# Mutational analysis of a minibinder against RelE

The target was the addiction module toxin RelE from the Microgenomates group.

Target sequence: MYYVAASGHIPVADFLNAAGPKIKSKALRILMHVEEYGLHAVISHIKKLSGTPIWEIRILGTDSVRILFITEIDKHVLLLHAFYKKTQKTPAKDIAVALNRLDEYRGRT

Starting binder sequence: MKTVSITITLNGKVYTVAREVSKADVATDDGVDYVFADLSLDLVDKVHASGVSKEDMYKAFGLILAARPNFDKQVEEVRQ

This is the structural model for those sequences.
Amino acid sequence: MYYVAASGHIPVADFLNAAGPKIKSKALRILMHVEEYGLHAVISHIKKLSGTPIWEIRILGTDSVRILFITEIDKHVLLLHAFYKKTQKTPAKDIAVALNRLDEYRGRT
Amino acid sequence: MKTVSITITLNGKVYTVAREVSKADVATDDGVDYVFADLSLDLVDKVHASGVSKEDMYKAFGLILAARPNFDKQVEEVRQ
């Protein structure tokens, strides 16, 4: 499931469309298996970010892609934020974007 | 270029995936993790397509992770 902004923009979908077919295809293969079997299907692609409820999907390659998500919603994933990783550490600004979107999503009824 | 592979046996059937890698592909720990993750995804696809039960898919996930030490030995041979 994608986070949808109030404007109707879908940030993760827009990112994957812009990233190109190879990255998009691999992301969709990972997400399909997560939906069917849960996180164990793709354990080699994910990490929990310490001190947060946020998980990170890692798509390694020429341009490293990260997708930040949460799983506490009825065994579905909520895709919050995607970005290109330019450093080894996940930037605090990208974590904050994901947490802000999660808070906004949870404030909906 | 050398070949690295992941092989599992599930219910008596052998599943394997392999790819060629250069020393550069596996020079860093991130590179090794990438190759293993990419092969693991292909192997999950293969087992899924064979039509096994959901319970057996969960066994396959565990078998793939358990194959990491043998995969790491193959990588060390490539690095040499």
């Amino acid at each position: 499931m994608y986070y949808v902004a109030a404007s109707g923009h879908i940030p993760v979908a827009d990112f994957l469309n812009a990233a190109g077919p190879k990255i998009k295809s691999k992301a969709l293969r990972i997400l399909m298996h997560v939906e069917e079997y849960g996180l164990h299907a793709v354990i080699s692609h994910i990490k929990k970010l310490s001190g947060t409820p946020i998980w990170e999907i890692r798509i390694l390659g020429t341009d490293s892609v990260r997708i930040l998500f949460i799983t506490e919603i009825d065994k579905h994933v909520l895709l919050l934020h995607a970005f290109y990783k330019k450093t080894q550490k996940t930037p605090a600004k990208d974590i904050a974007v994901a947490l802000n979107r999660l808070d906004e999503y949870r404030g909906r009824t | 270029m050398k070949t690295v592979s992941i092989t599992i046996t599930l219910n008596g059937k052998v599943y394997t995936v392999a790819r060629e890698v250069s020393k550069a592909d596996v020079a860093t720990d991130d590179g090794v993790d990438y190759v293993f993750a990419d092969l693991s995804l292909d192997l999950v696809d293969k087992v899924h397509a064979s039509g096994v039960s959901k319970e057996d898919m969960y066994k396959a996930f565990g078998l793939i992770l358990a194959a990491r030490p043998n995969f790491d030995k193959q990588v060390e041979e490539v690095r040499q």

All structures and binding outcomes are predictions drawn from modelled interfaces, not measurements.

## 1. Met57→Gln and Phe61→Tyr

In binder helix 3, Met57 rested on target Tyr37, and Phe61 on target Tyr37, His40 and Ala41. Mutating both weakened predicted affinity, so the starting sequence remained the working design. Gln57 only grazed target Tyr37 and Tyr61 lost it, suggesting that this ring favors nonpolar cover.

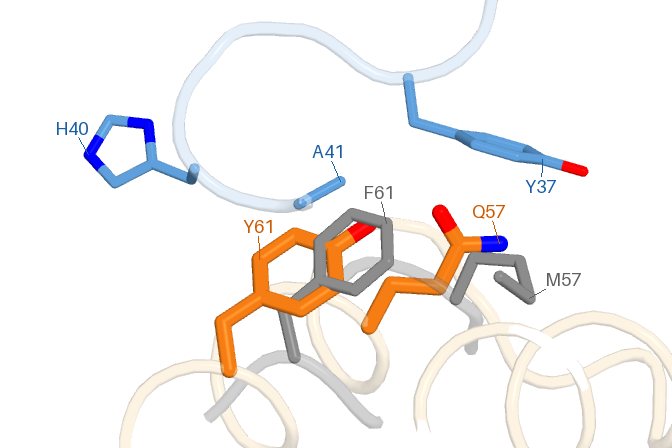
Phe61→Tyr and Met57→Gln beside target Tyr37, His40 and Ala41, with old side chains gray, new ones orange and target residues blue. Throughout, dashed lines are the polar contacts of just the one model drawn; the text goes by what most predictions agree on, which may be fewer bonds.

## 2. Thr28→Asp and Asp45→Glu

Binder loop residue Thr28 had no stable contact, while Asp45 in helix 2 formed a salt bridge with target Arg29 and a hydrogen bond with target His33. The candidate was expected to bind more weakly than the working design. Glu45 kept both interactions and Asp28 made none, leaving the decline unexplained.

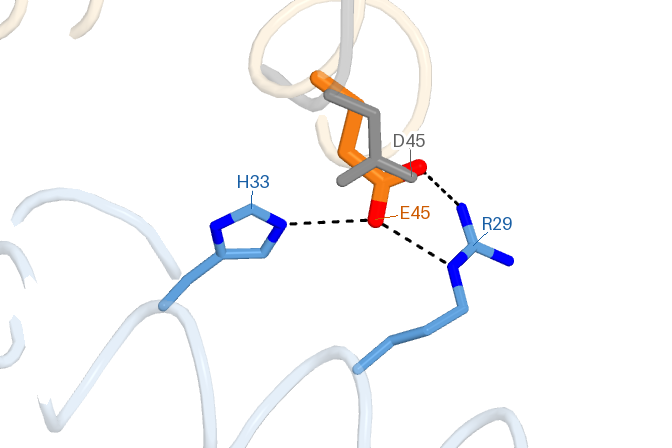
Asp45→Glu beside target Arg29 and His33.

## 3. Tyr34→Phe

Tyr34 in binder helix 2 lay against target Leu60. The computed verdict was neutral, and tyrosine stayed. Phe34 touched target Arg58 and Leu60, so the hydroxyl appeared dispensable.

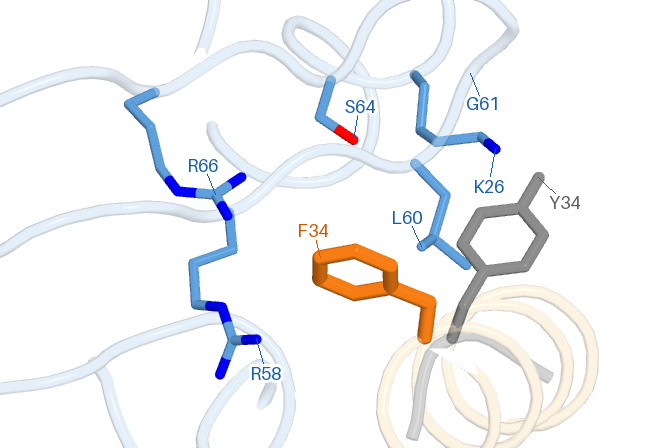
Tyr34→Phe near target Arg58, Leu60 and Arg66.

## 4. Ala37→Met, Leu41→Met and Lys54→Arg

In binder helix 2, Ala37 touched target Ser44 and His45, and Leu41 touched target Arg29, Ile30 and His45. Lys54 in helix 3 hydrogen-bonded to the target's Glu36 backbone and met its Tyr37. The candidate was predicted to lose much affinity. No reliable bound arrangement emerged; larger side chains may have crowded the interface, but no single mutation could be blamed.

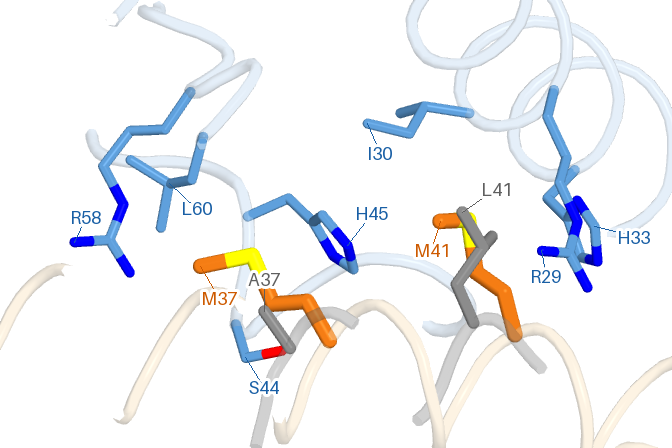
Leu41→Met and Ala37→Met with target Arg29, Ile30, Ser44 and His45.

## 5. Asp30→Glu, His48→Lys and Gly62→Asp

In binder helix 2, Asp30 grazed target Arg58, while His48 touched target His33 and hydrogen-bonded to target Tyr37. Gly62 in helix 3 had no lasting partner. As modelled, the candidate bound more tightly, and it became the working design.

Glu30 formed salt bridges with target Arg66 and Lys85, Lys48 paired with target Glu36, and Asp62 hydrogen-bonded to target His40. Better charge matching probably helped, although the three contributions were not separated.

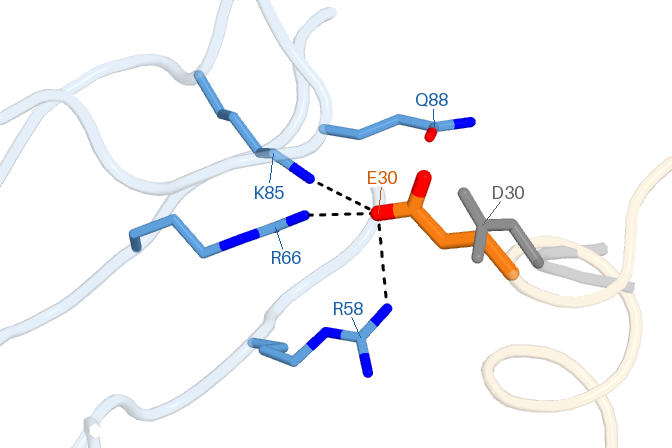
Asp30→Glu near target Arg58, Arg66, Lys85 and Gln88.

## 6. Tyr34→Asp and Val44→Ser

Binder Tyr34 contacted target Leu60, and Val44, further along helix 2, contacted target His33. The model suggested far higher affinity, and both mutations were carried forward.

Asp34 retained the contact with target Leu60 and formed salt bridges to target Arg58, Arg66 and Lys85, while Ser44 scarcely reached target His33. A carboxylate plausibly suited this basic cluster better than a neutral ring, though this candidate alone could not apportion the gain.

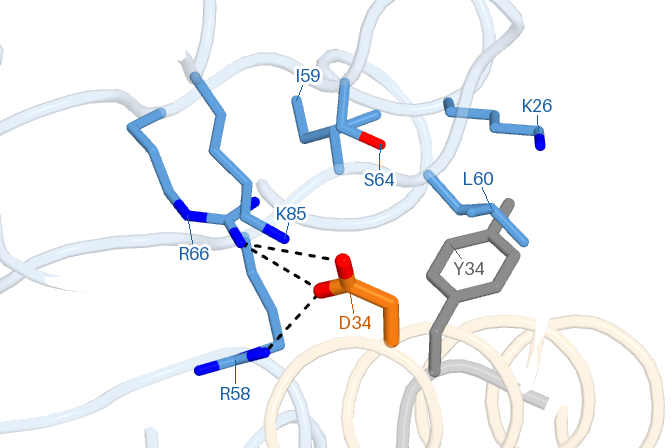
Tyr34→Asp among target Arg58, Leu60, Arg66 and Lys85.

## 7. Arg19→Met, Asp34→Tyr and Asn70→Ser

Arg19 in binder strand 2 brushed target Leu60, Asp34 engaged the basic cluster, and Asn70 in helix 3 had no stable contact. The mutations reduced predicted affinity. Tyr34 touched target Arg58 and Leu60 and hydrogen-bonded to target Arg66, probably a poor exchange for salt bridges. Met19 and Ser70 found no steady partners.

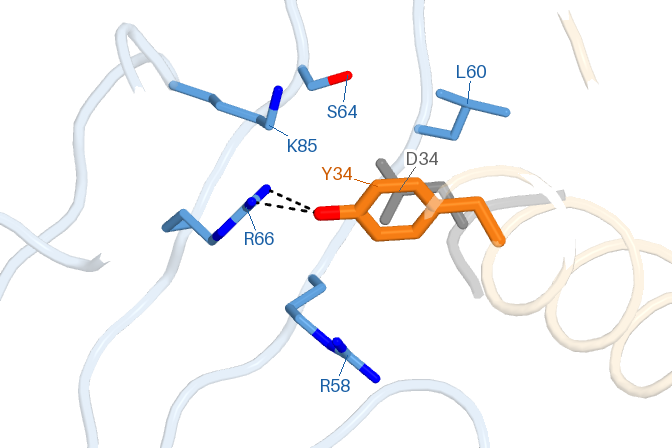
Asp34→Tyr near target Arg58, Leu60, Arg66 and Lys85.

## 8. Lys54→Pro and Met57→Leu

Binder Lys54 hydrogen-bonded to the target's Glu36 backbone, close to the like charge of target Lys75. Both it and binder Met57 touched target Tyr37. The candidate was expected to bind far more weakly. Leu57 preserved the ring contact, but Pro54 disengaged, and binder Asp34 lost its bridge to target Arg58. Proline cannot donate the lost hydrogen bond and may also have altered the helix.

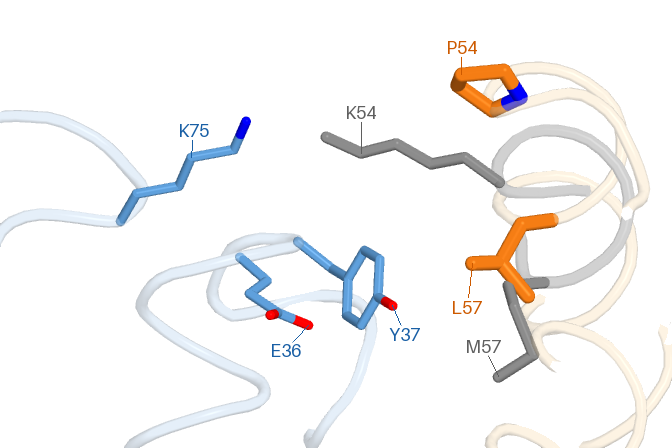
Lys54→Pro and Met57→Leu beside target Glu36, Tyr37 and Lys75.

## 9. Arg19→Asn, Asp34→His and Lys54→Tyr

Binder Arg19 skimmed target Leu60, Asp34 paired with the basic cluster, and Lys54 held target Glu36 and Tyr37. The computed verdict was a large loss. Asn19 had no stable contact, while Tyr54 kept the backbone hydrogen bond and added one to target Lys75. His34 hydrogen-bonded to the target's Leu60 backbone but formed no salt bridges, a likely contributor to the decline.

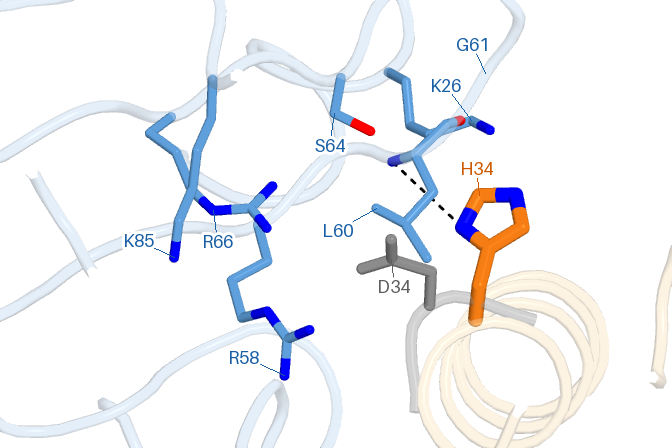
Asp34→His near target Arg58, Leu60, Arg66 and Lys85.

## 10. Asp34→Tyr

Binder Asp34, bridged to target Arg58, Arg66 and Lys85, was mutated alone. The candidate was predicted to lose affinity. Tyr34 again offered only packing and a hydrogen bond to target Arg66. This isolated the benefit of aspartate and supported charge pairing as its cause.

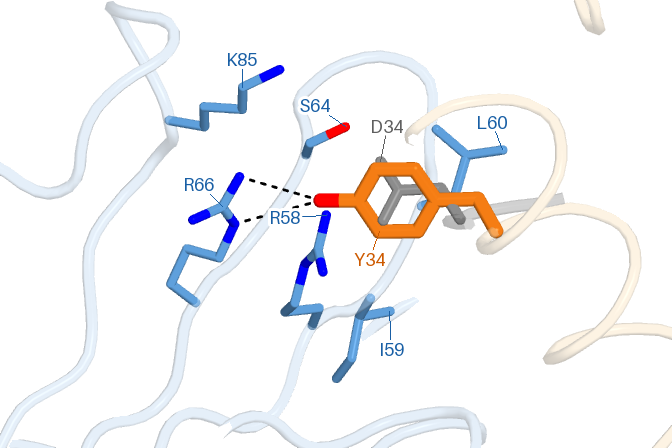
Asp34→Tyr among target Arg58, Ile59, Leu60, Arg66 and Lys85.

## 11. Lys48→Arg

Binder Lys48 formed a salt bridge with target Glu36. As modelled, the candidate bound about as tightly as the working design, which kept lysine. Arg48 preserved the bridge and added contact with target Tyr37, suggesting that either positive side chain sufficed.

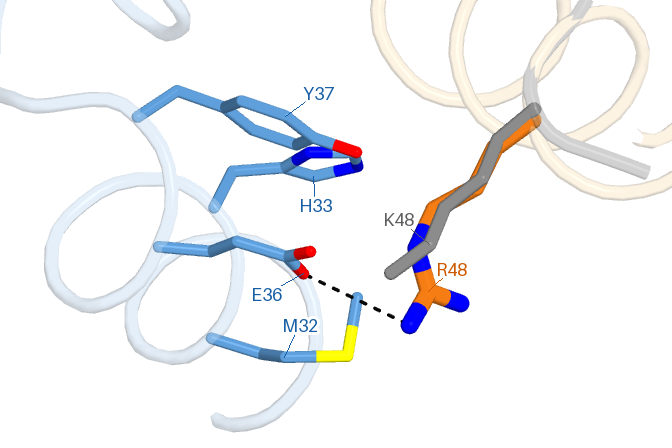
Lys48→Arg beside target Glu36 and Tyr37.

## 12. Ser44→Leu

Binder Ser44 made only glancing contact with target His33. The model suggested lower affinity after the mutation. Leu44 settled against that histidine and other contacts appeared nearby, so the contacts did not account for the loss.

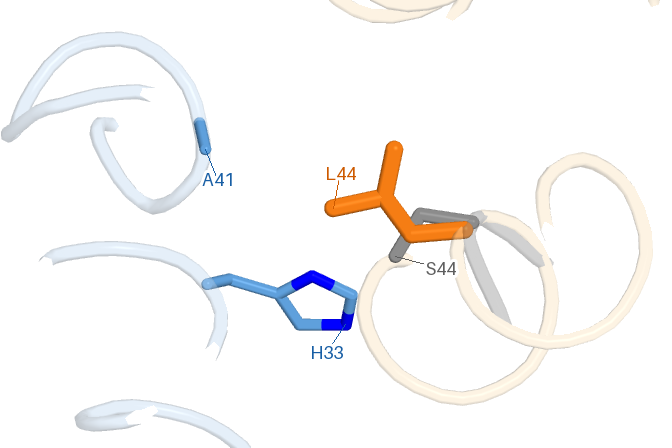
Ser44→Leu near target His33 and Ala41.

## 13. Asp38→Trp

Asp38 in binder helix 2 paired with target Lys26 and touched target Leu60. The mutation left predicted affinity about the same and was not retained. Trp38 lay against target Lys26, Ile30 and His45. Added packing may have offset the loss of salt bridges here and between binder Asp34 and target Arg58.

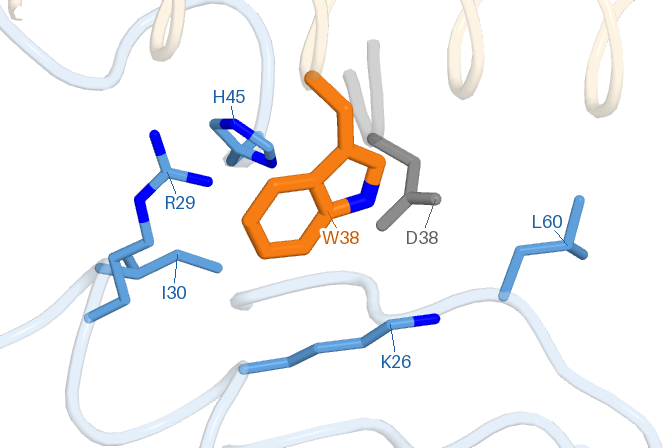
Asp38→Trp beside target Lys26, Ile30, His45 and Leu60.

## 14. Asp45→Phe

Binder Asp45 bridged to target Arg29 and hydrogen-bonded to target His33. The candidate was expected to bind more tightly and became the working design.

Phe45 rested on both residues, while binder Ser44 and Lys48 gained hydrogen bonds to target His33 and Tyr37, respectively. Arginine and histidine offer flat faces to an aromatic ring, and covering them may have been worth more than polar interactions that compete with water.

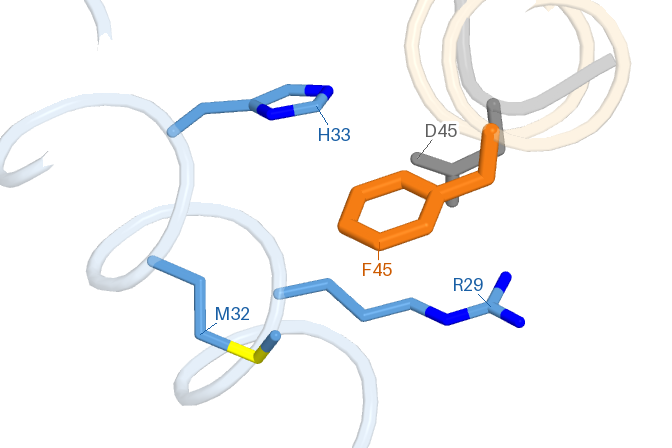
Asp45→Phe beside target Arg29, Met32 and His33.

## 15. Thr28→Asp, Ala37→Ser and Phe45→Asp

Binder Thr28 brushed target Gln88, Ala37 fitted against target Ser44 and His45, and Phe45 covered target Arg29 and His33. The computed verdict was a large loss. Asp28 had no steady partner, Ser37 hydrogen-bonded to target His45 but left target Ser44, and Asp45 paired with target Arg29. Removing the ring probably contributed, while the other mutations' shares remained unresolved.

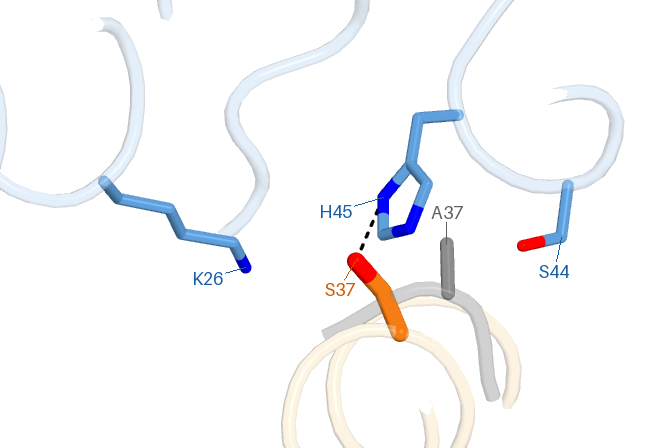
Ala37→Ser near target Lys26, Ser44 and His45.

## 16. Phe45→Gln

Binder Phe45 lay across target Arg29 and His33. The candidate was predicted to lose affinity. Gln45 touched only the arginine, and binder Phe61 also lost target His33, consistent with a benefit from aromatic cover of that histidine.

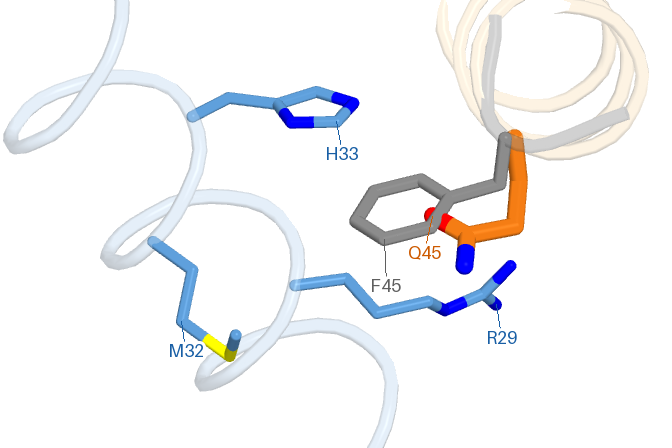
Phe45→Gln beside target Arg29, Met32 and His33.

## Final design and target preferences

Candidate 14 was the best overall, with far stronger predicted binding than the start and a confidently modelled interface. It carried Asp30→Glu, Tyr34→Asp, Val44→Ser, Asp45→Phe, His48→Lys and Gly62→Asp.

Final binder sequence: MKTVSITITLNGKVYTVAREVSKADVATDEGVDDVFADLSLDLSFKVKASGVSKEDMYKAFDLILAARPNFDKQVEEVRQ

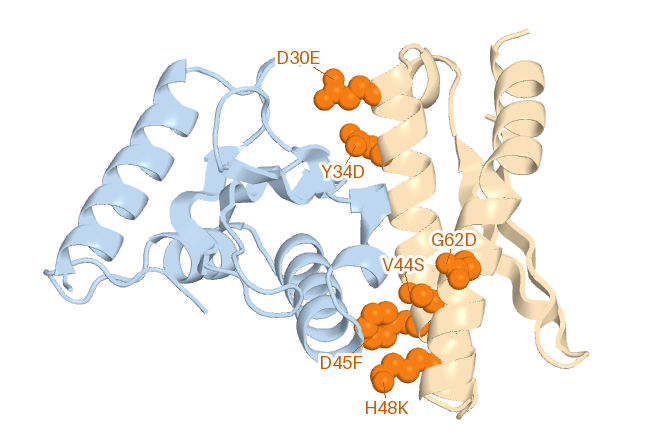
The final complex, with the target pale blue, the binder pale orange and side chains differing from the start as orange spheres.

The predictions favored complementary charges along binder helix 2: acids at 30 and 34 facing target Arg58 and Arg66, and lysine or arginine at 48 facing target Glu36. Between these, they favored phenylalanine at 45 over target Arg29 and His33, with a small serine at 44. Single mutations supported Asp34, Ser44 and Phe45, whereas Glu30, Lys48 and Asp62, the partner of target His40, showed a gain only as a group.

The favored interface also retained binder Ala37 and Leu41 against target His45, and binder Lys54, Met57, Tyr58 and Phe61 around target Tyr37. The predictions argued against a ring at binder position 34, leucine at 44 and acids or glutamine at 45. Less certainly, because they came in combinations, they disfavored methionines at 37 and 41, proline at 54, and more polar side chains at 37, 57 and 61.